# An antibody Fv on the strands and loops of a FeoA protein

Let's begin with the surface our binder covers. The target is a FeoA family protein from Amphibacillus, possibly just one domain of it, and the site is a patch of strands and loops mixing hydrophobic, polar and positively charged side chains. The binder is an antibody Fv.

Here is the target: MKLPNCQRGKNFRIINLPHDQMLSIFSIASGSIIKVLAKQPFKGPVLLQINRRKVAIGYDIAKQIIVEEVVGFGLS

And here is the starting design: VH: EVQLVESGGGLVQPGGSLRLSCATSGYTFTDYTIHWMRQAPGKGLEWVAGIYPKDDEISHNQRFMDRFTISVDKSTSTAYMQMNSLRAEDTAVYYCARAYIGAGARGFQGLDVWGQGTLVTVSS VL: DIQMTQSPSSLSASVGDRVTITCRASQDIYNYLNWYQQKPGKAPKLLIYYADRLQSGVPSRFSGSGSGTDYTLTISSLQPEDFATYYCQQDSTAEWTFGQGTKVEIK

The two are predicted to dock like this:
């Protein structure tokens, strides 16, 4: 699913993403585990948590990021 | 000069309908979202709904979405709110205001320009 | 939706006093919080956006701070023209909400 369509408060694994300097700077890559913290309406930014950092990703970049939800294990 | 001007308020009986208008000028209409707020006499502000004229995306306060509908006319740079099935508790001053939506990672920068408001009175 | 609770509901202060108004969200809003001033019979005026960013044309005696669920508007030296009601508002989700307001009266 595309990142802007993800539910707030859920964890996701990045499957595919565009080449972008800001994503590289924050070490956001395929396989990264992220949490969606907030989404502003009207194609506003998506706020992510990755490791200990909070990163706001603009809608134009976020819509190009494909993720899958991380569910059902690792509760320990 | 950026201006938003509400009109269409007035006295209406319970169960009636009104259409409010928000005429905008002095800026590029499709660069900002438009929002309706209301304020009952002596009470606080309440957000009703917002629309992005660029793509007609709408966000609603769920309390009103079955009775209040918002729209825009890009050719006249005007936003509208159709209010149906009005009740006494809908008596309020209704404001429109704009909010900037930035490109990229920037978010909203608040409701920076407001109209003067239009009074809606719902009374028998 | 996200509930916004302001404290106090009203206050009285003298010209020159430092005034603080707090706003508490029912969940984390990640600094997506705005402050408005409203004088009687007038539309609200934006003061602060994104928790701590001063709007153009707003006096520097106004400032915002906070994070998570707790946010504060500060007036460093209260002026006679600051008599007004102040509202916080969150825009972190699709449904925007205002606090109930704080009325500031000058002694």
């Amino acid at each position: 699913m595309k990142l802007p369509n993800c539910q707030r408060g859920k964890n996701f694994r990045i499957i595919n993403l565009p080449h972008d300097q800001m994503l590289s700077i924050f070490s956001i890559a395929s396989g990264s585990i992220i949490k969606v913290l907030a989404k502003q309406p009207f194609k506003g930014p998506v706020l992510l948590q990755i490791n200990r950092r909070k990163v706001a990703i603009g809608y134009d970049i976020a819509k190009q990021i494909i993720v899958e939800e991380v569910v059902g294990f690792g509760l320990s | 000069e950026v201006q938003l001007v509400e009109s269409g308020g007035g006295l209406v009986q319970p169960g009636g309908s009104l259409r409010l208008s928000c005429a905008t000028s002095g800026y590029t209409f499709t660069d900002y979202t438009i929002h309706w707020m209301r304020q009952a006499p002596g009470k606080g502000l309440e957000w009703v709904a917002g629309i992005y004229p660029k793509d007609d995306e709408i966000s609603h306060n769920q309390r009103f979405m079955d009775r209040f509908t918002i729209s825009v006319d890009k050719s006249t740079s005007t936003a509208y709110m159709q209010m149906n099935s009005l009740r006494a508790e809908d008596t309020a001053v209704y404001y429109c205001a704009r909010a900037y939506i930035g490109a990229g990672a920037r978010g909203f920068q608040g409701l920076d320009v407001w109209g003067q408001g239009t009074l809606v009175t719902v009374s028998s | 939706d996200i509930q916004m609770t302001q404290s106090p509901s009203s206050l009285s202060a003298s010209v020159g006093d430092r005034v603080t108004i707090t706003c508490r969200a029912s969940q984390d809003i990640y600094n997506y919080l705005n402050w408005y001033q409203q004088k009687p019979g007038k539309a609200p005026k934006l003061l602060i956006y994104y928790a701590d960013r001063l709007q153009s044309g707003v006096p520097s005696r106004f400032s915002g701070s906070g994070s998570g669920t707790d946010y504060t508007l500060t007036i460093s030296s209260l002026q006679p023209e600051d008599f007004a009601t102040y509202y916080c508002q969150q825009d972190s989700t699709a449904e925007w909400t205002f606090g109930q307001g704080t009325k500031v009266e000058i002694k």

I mark heavy-chain residues H: and light-chain residues L:, and leave the target's residues bare. Numbering runs sequentially along each chain, without an antibody scheme.

At the outset, the heavy chain gathers around F42 and forms salt bridges with K43. The light chain covers L37, A38, L47 and K54 and reaches R8, and both chains meet at Q40. At each step, a script mutates the best design so far, which I call the parent sequence. Every structure, and every verdict on whether binding rises, falls or holds, is computed rather than measured.

## The light chain beside A38 and R8

We start in CDR-L1. The sequence containing L:Y32K is predicted to bind the target far more loosely. The tyrosine packs against A38 and Q40; with lysine, the model cannot place the binder reliably. A flexible, charged chain is probably a poor substitute for a flat ring here. The parent sequence stays.

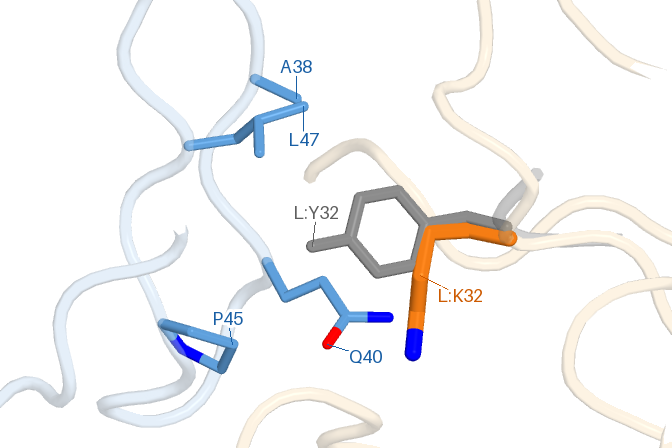
L:Y32K, laid onto the earlier design's pose near A38, Q40, P45 and L47, with the old side chain gray, the new one orange and target residues blue. These views use one predicted model apiece and draw its polar contacts as dashes; only those that persist from model to model count as bonds in the text.

Next comes L:T93D, in CDR-L3. Judged against the parent sequence, it confers improved predicted binding. Threonine and aspartate both merely graze R8, K39 and P41, so the contacts don't explain the gain, though a negative charge near an arginine and a lysine may help. We carry the mutation forward.

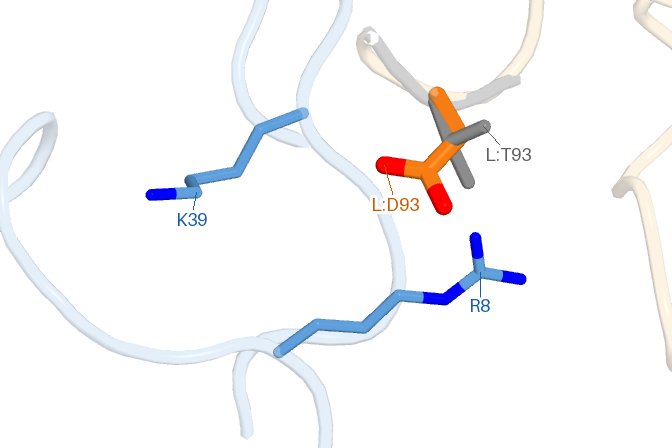
L:T93D with the target's R8 and K39.

## The heavy chain around P41 and F42

Now take H:G107I with H:F108Y, in CDR-H3. I'd call the pair a heavy loser for predicted binding. The glycine brushes Q40 and P45, while isoleucine holds no lasting contact. Tyrosine still packs on Q40 and P41 and adds a hydrogen bond to the P41 backbone, but it gives up phenylalanine's packing on F42 and backbone hydrogen bond to Q40. Either mutation could be responsible, and we keep neither.

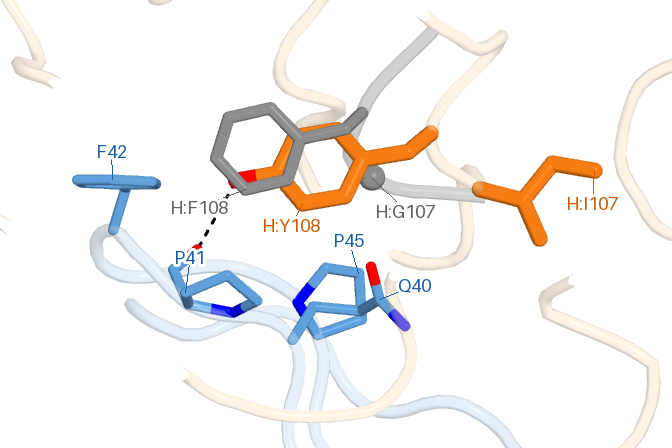
H:G107I and H:F108Y with Q40, P41, F42 and P45.

This step combines H:T33L and H:I51F. Per the model, they probably lower affinity a great deal. In the parent sequence, the CDR-H1 threonine packs on F42 and the CDR-H2 isoleucine scarcely reaches it. The variant has no dependable binding arrangement. Two larger side chains may crowd this corner, but I can't separate their effects. Both are dropped.

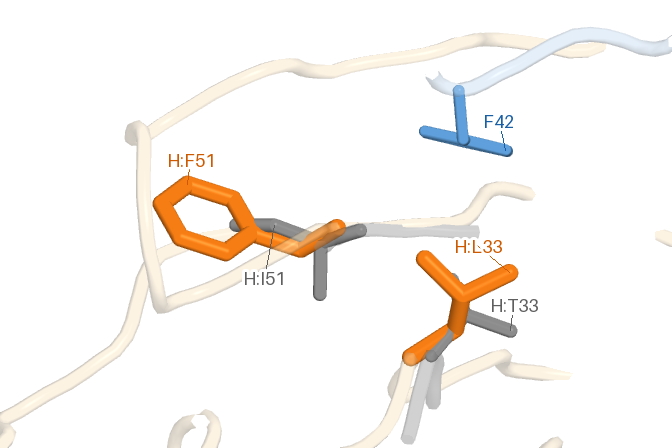
H:T33L and H:I51F with F42.

## CDR-L3 and the R8 edge

For H:I51V together with L:S92K, the predicted direction of binding is upward. The valine, like isoleucine, hardly touches F42. The serine only skims R8, A38, K39 and Q40, whereas lysine packs on A38, although it brings a positive charge close to R8. The backbone hydrogen bond from L:D28 to R8 also disappears. Perhaps the new packing outweighs those costs, but neither mutation is tested alone. Both join the parent sequence, in which L:D93 now forms a salt bridge with R8.

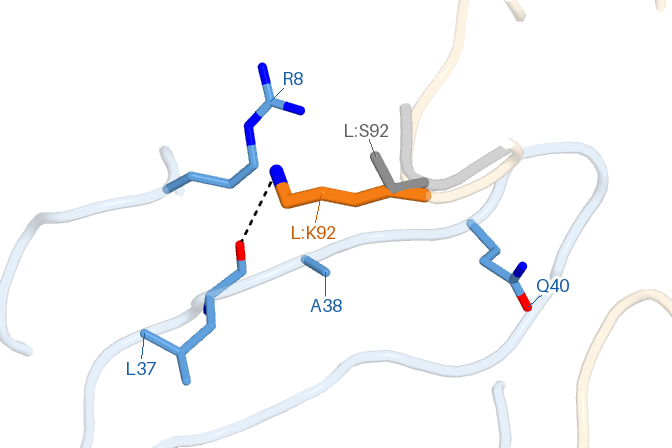
L:S92K with R8, L37, A38 and Q40.

For L:D93S, the model expects binding to fall sharply. The salt bridge with R8 goes, and serine just brushes P41. Elsewhere, L:Y30 gains packing on A38, while L:W96 loses its packing on P41. I infer that a small, neutral hydroxyl cannot stand in for the carboxylate. The aspartate stays.

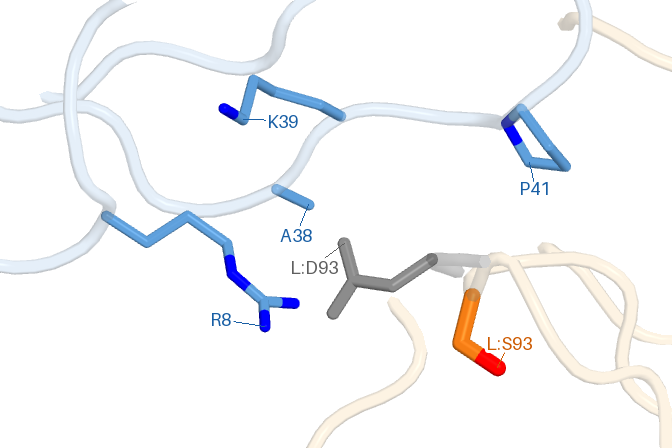
L:D93S with R8, A38, K39 and P41.

At the same position, the sequence containing L:D93Y is predicted to bind much more loosely. Where aspartate pairs with R8, the tyrosine variant yields no trustworthy placement on the target. Bulk may contribute, but since little serine also fares badly, the missing charge is the simpler reading. We discard it.

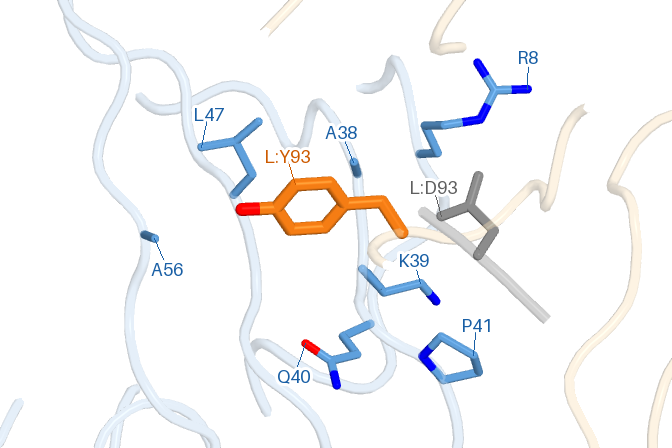
L:D93Y with R8, A38, K39, Q40, P41, L47 and A56.

## Light-chain contacts at L37, Q40 and L47, and heavy-chain partners

Back in CDR-L1, we try L:Y30I. Against the parent sequence, it confers greatly diminished predicted binding. Tyrosine lies across L37, L47 and K54, and with isoleucine the model finds no convincing complex. Hydrophobicity alone seems insufficient: a short, branched side chain probably cannot span that patch. We keep the tyrosine.

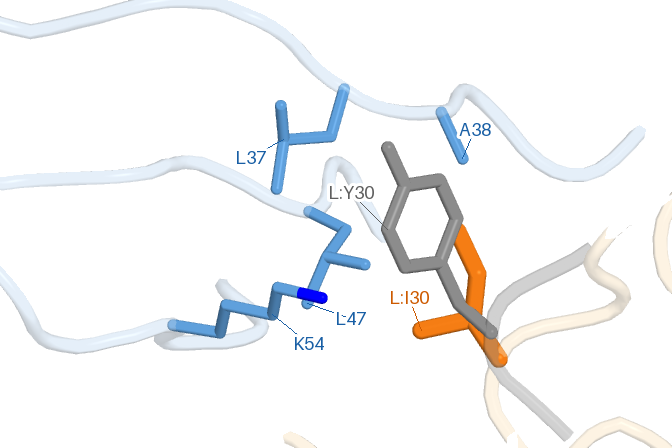
L:Y30I with L37, A38, L47 and K54.

Then we have L:D91I with L:D93N, both in CDR-L3. I'd call this a big loser in the predictions. Isoleucine retains the backbone hydrogen bond to Q40 but cannot make the one from aspartate's side chain. Asparagine, nearly aspartate's shape without its charge, loses the salt bridge and only grazes R8 and P41. Both losses plausibly matter, and the parent sequence stands.

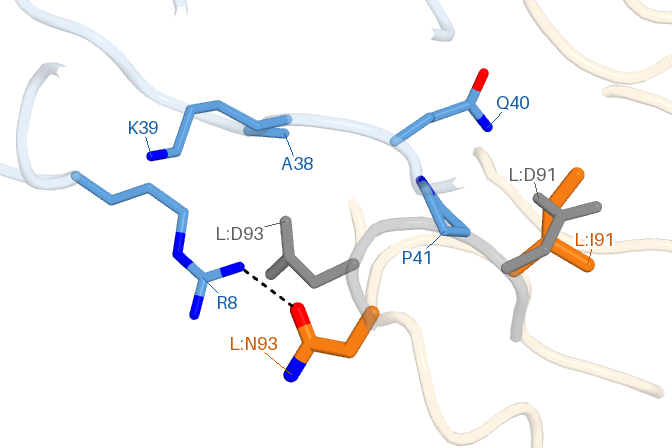
L:D91I and L:D93N with R8, A38, K39, Q40 and P41.

Now pair H:E57Y, in CDR-H2, with L:D91H. Per the model, this probably lowers affinity. The glutamate packs on F42, hydrogen bonds to its backbone and forms a salt bridge with K43; tyrosine offers only packing, on P41 and F42. Histidine still hydrogen bonds to Q40, but the bond from the binder's backbone is gone. L:W96 gains packing on F42. The added packing apparently doesn't repay the polar losses, so we leave both mutations behind.

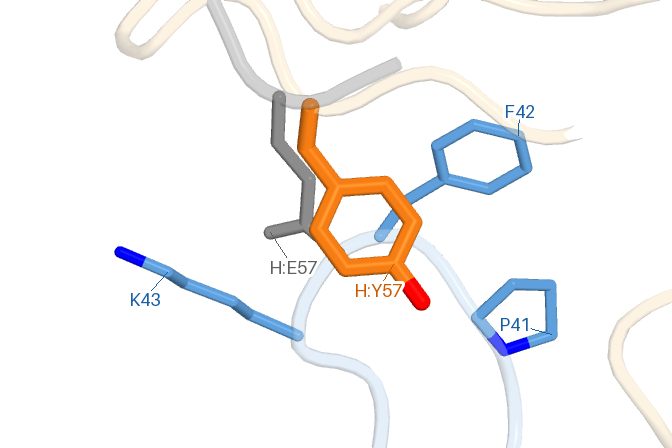
H:E57Y with P41, F42 and K43.

For H:G107S with L:Y30V, the predicted direction is steeply downward. Serine skims Q40 and P45 just as glycine does. Valine reaches L47 but lets go of L37 and K54. Farther off, H:E57 loses its salt bridge with K43 and H:A105 its packing on A56. The valine's short reach echoes the isoleucine result, though the serine may share the blame. Neither is retained.

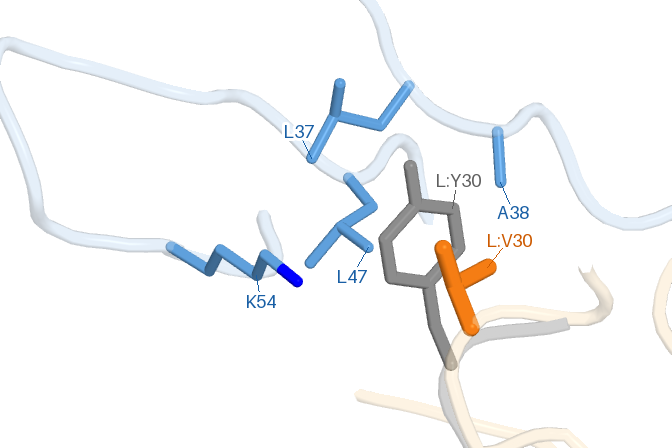
L:Y30V with L37, A38, L47 and K54.

For L:Y30L with L:Y32H, the model expects a large fall in binding. In the parent sequence, the first tyrosine covers L37, L47 and K54, and the second rests on Q40. With both replaced, the binder's position becomes uncertain. Leucine and histidine may simply offer too little surface, although the pair can't tell us which matters more. Both tyrosines remain.

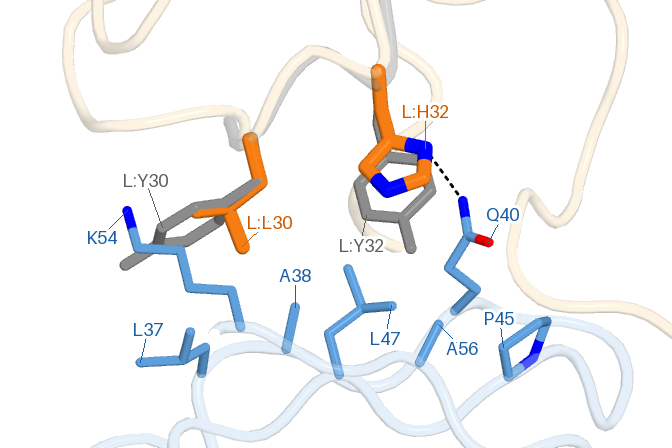
L:Y30L and L:Y32H with L37, A38, Q40, P45, L47, K54 and A56.

The sequence containing H:T33R and L:Y30F is predicted to bind far more loosely. Locally, things look fine: phenylalanine keeps tyrosine's packing partners, and arginine keeps threonine's packing on F42 while adding a hydrogen bond to that residue's backbone. H:Y52 gains packing on K43, but H:A105 comes off A56 and L:W96 off P41. The long arginine may shift the fit, or the tyrosine hydroxyl may matter; the contacts don't settle it. We keep the parent sequence.

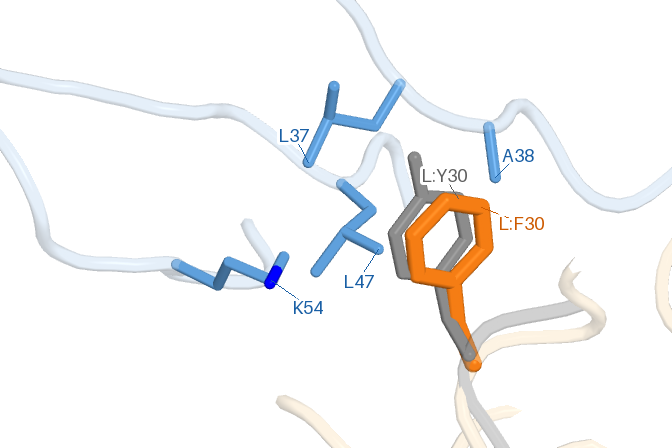
L:Y30F with L37, A38, L47 and K54.

## The two CDR3 loops, from A56 to R8

Consider H:A105Y, in CDR-H3. Compared with the parent sequence, it confers much weaker predicted binding. Alanine packs on A56 alone. Tyrosine packs on M22, A56 and I57 and hydrogen bonds to D20, while H:I101 picks up F42. These contacts don't account for the drop. Accommodating the ring might strain the loop, but that is a guess, and the lesson is that touching more of the target need not help. Alanine stays.

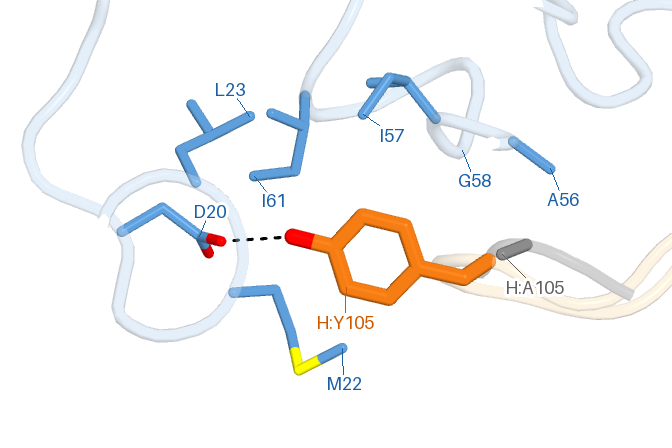
H:A105Y with D20, M22, L23, A56, I57, G58 and I61.

Next is H:I101L with L:A94G, and I'd call the pair a winner for predicted binding. Leucine packs on G44, as isoleucine does. Alanine barely reaches P41, and glycine only skims K39 and P41. So little changes at these positions that the contacts leave the gain unexplained. Moving a branch point or freeing the backbone might let the loops settle better. Both mutations go forward, with the credit undivided.

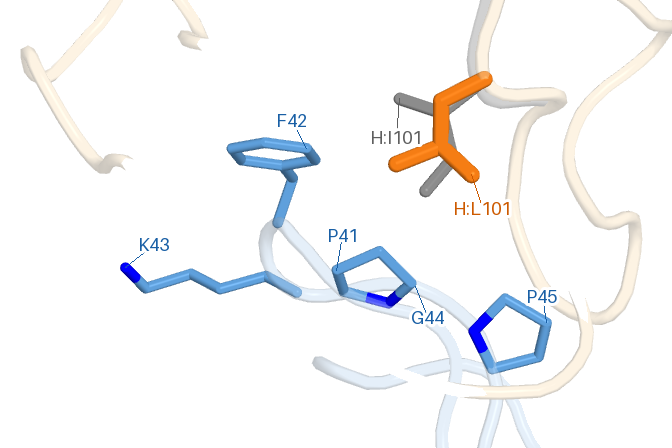
H:I101L with P41, F42, K43, G44 and P45.

Within CDR-H3, we try H:G104L with H:F108L. Per the model, they probably reduce affinity substantially. At H:104, leucine grazes P45, G58 and Y59, like glycine. At H:108, leucine keeps the backbone hydrogen bond to Q40 and packing on P41, but loses the ring's packing on Q40 and F42. H:L101 trades G44 for F42, and L:D91 loses its side-chain hydrogen bond to Q40. I suspect the lost phenylalanine, though replacing glycine could also stiffen the loop. We take neither.

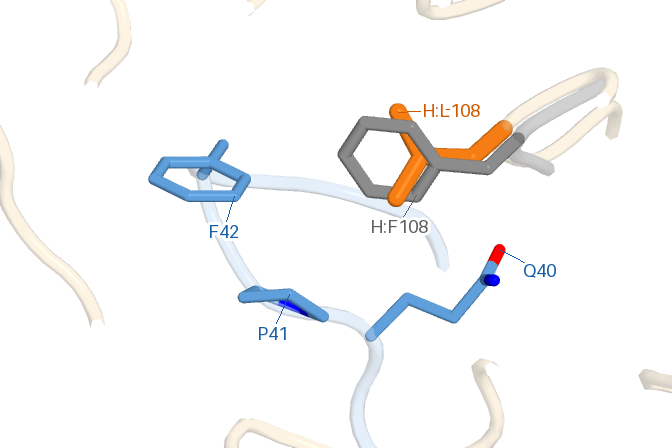
H:F108L with Q40, P41 and F42.

For L:D93V, predicted binding heads sharply downward. In the current parent sequence, the aspartate packs against R8, forms a salt bridge with it and hydrogen bonds to the K39 backbone. Valine's side chain cannot make those polar interactions, and no credible bound arrangement emerges. This fits the apparent preference for a negative charge here, and aspartate stays.

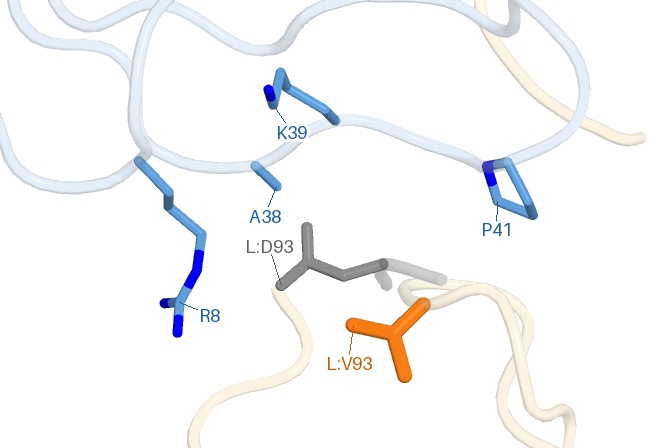
L:D93V with R8, A38, K39 and P41.

## The interface as a whole

The best design overall carries H:I51V, H:I101L, L:S92K, L:T93D and L:A94G. It is predicted to bind far better than the starting design, with moderate confidence in the modelled interface.

Here is its sequence: VH: EVQLVESGGGLVQPGGSLRLSCATSGYTFTDYTIHWMRQAPGKGLEWVAGVYPKDDEISHNQRFMDRFTISVDKSTSTAYMQMNSLRAEDTAVYYCARAYLGAGARGFQGLDVWGQGTLVTVSS VL: DIQMTQSPSSLSASVGDRVTITCRASQDIYNYLNWYQQKPGKAPKLLIYYADRLQSGVPSRFSGSGSGTDYTLTISSLQPEDFATYYCQQDKDGEWTFGQGTKVEIK

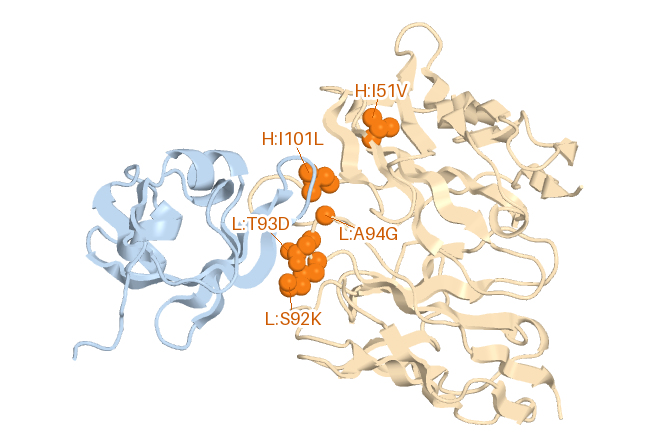
The whole final complex, with the target pale blue, the binder pale orange and the side chains that differ from the start as orange spheres.

So what does this target want? The predictions most clearly favor a negative charge facing R8. Aspartate at L:93 beats threonine, serine, tyrosine and valine in direct comparisons. Next door, L:K92 packs on A38 and hydrogen bonds to the L37 backbone, and L:G94 accompanies a gain, but neither is tested alone.

Across the strands, the predictions favor broad aromatic side chains: L:Y30 over L37, L47 and K54, and L:Y32 against A38 and Q40. Avoid shorter aliphatic residues at the first and lysine at the second.

Around the Q40 to K43 stretch, they favor keeping both packing and polar partners. H:F108 spans Q40, P41 and F42, with L:W96 also on P41, and H:T33, H:H35, H:Y52 and H:S59 surround F42. L:D91 hydrogen bonds to Q40, while H:D55 and H:E57 answer the charge of K43. The evidence here is softer, since these positions are mutated only in pairs or not at all.

Finally, the predictions favor a small residue at H:105, facing A56, and, more tentatively, glycines at H:104 and H:107 and a compact threonine at H:33. Avoid adding bulk just to reach more of the target, especially at the expense of a salt bridge or a well-seated ring.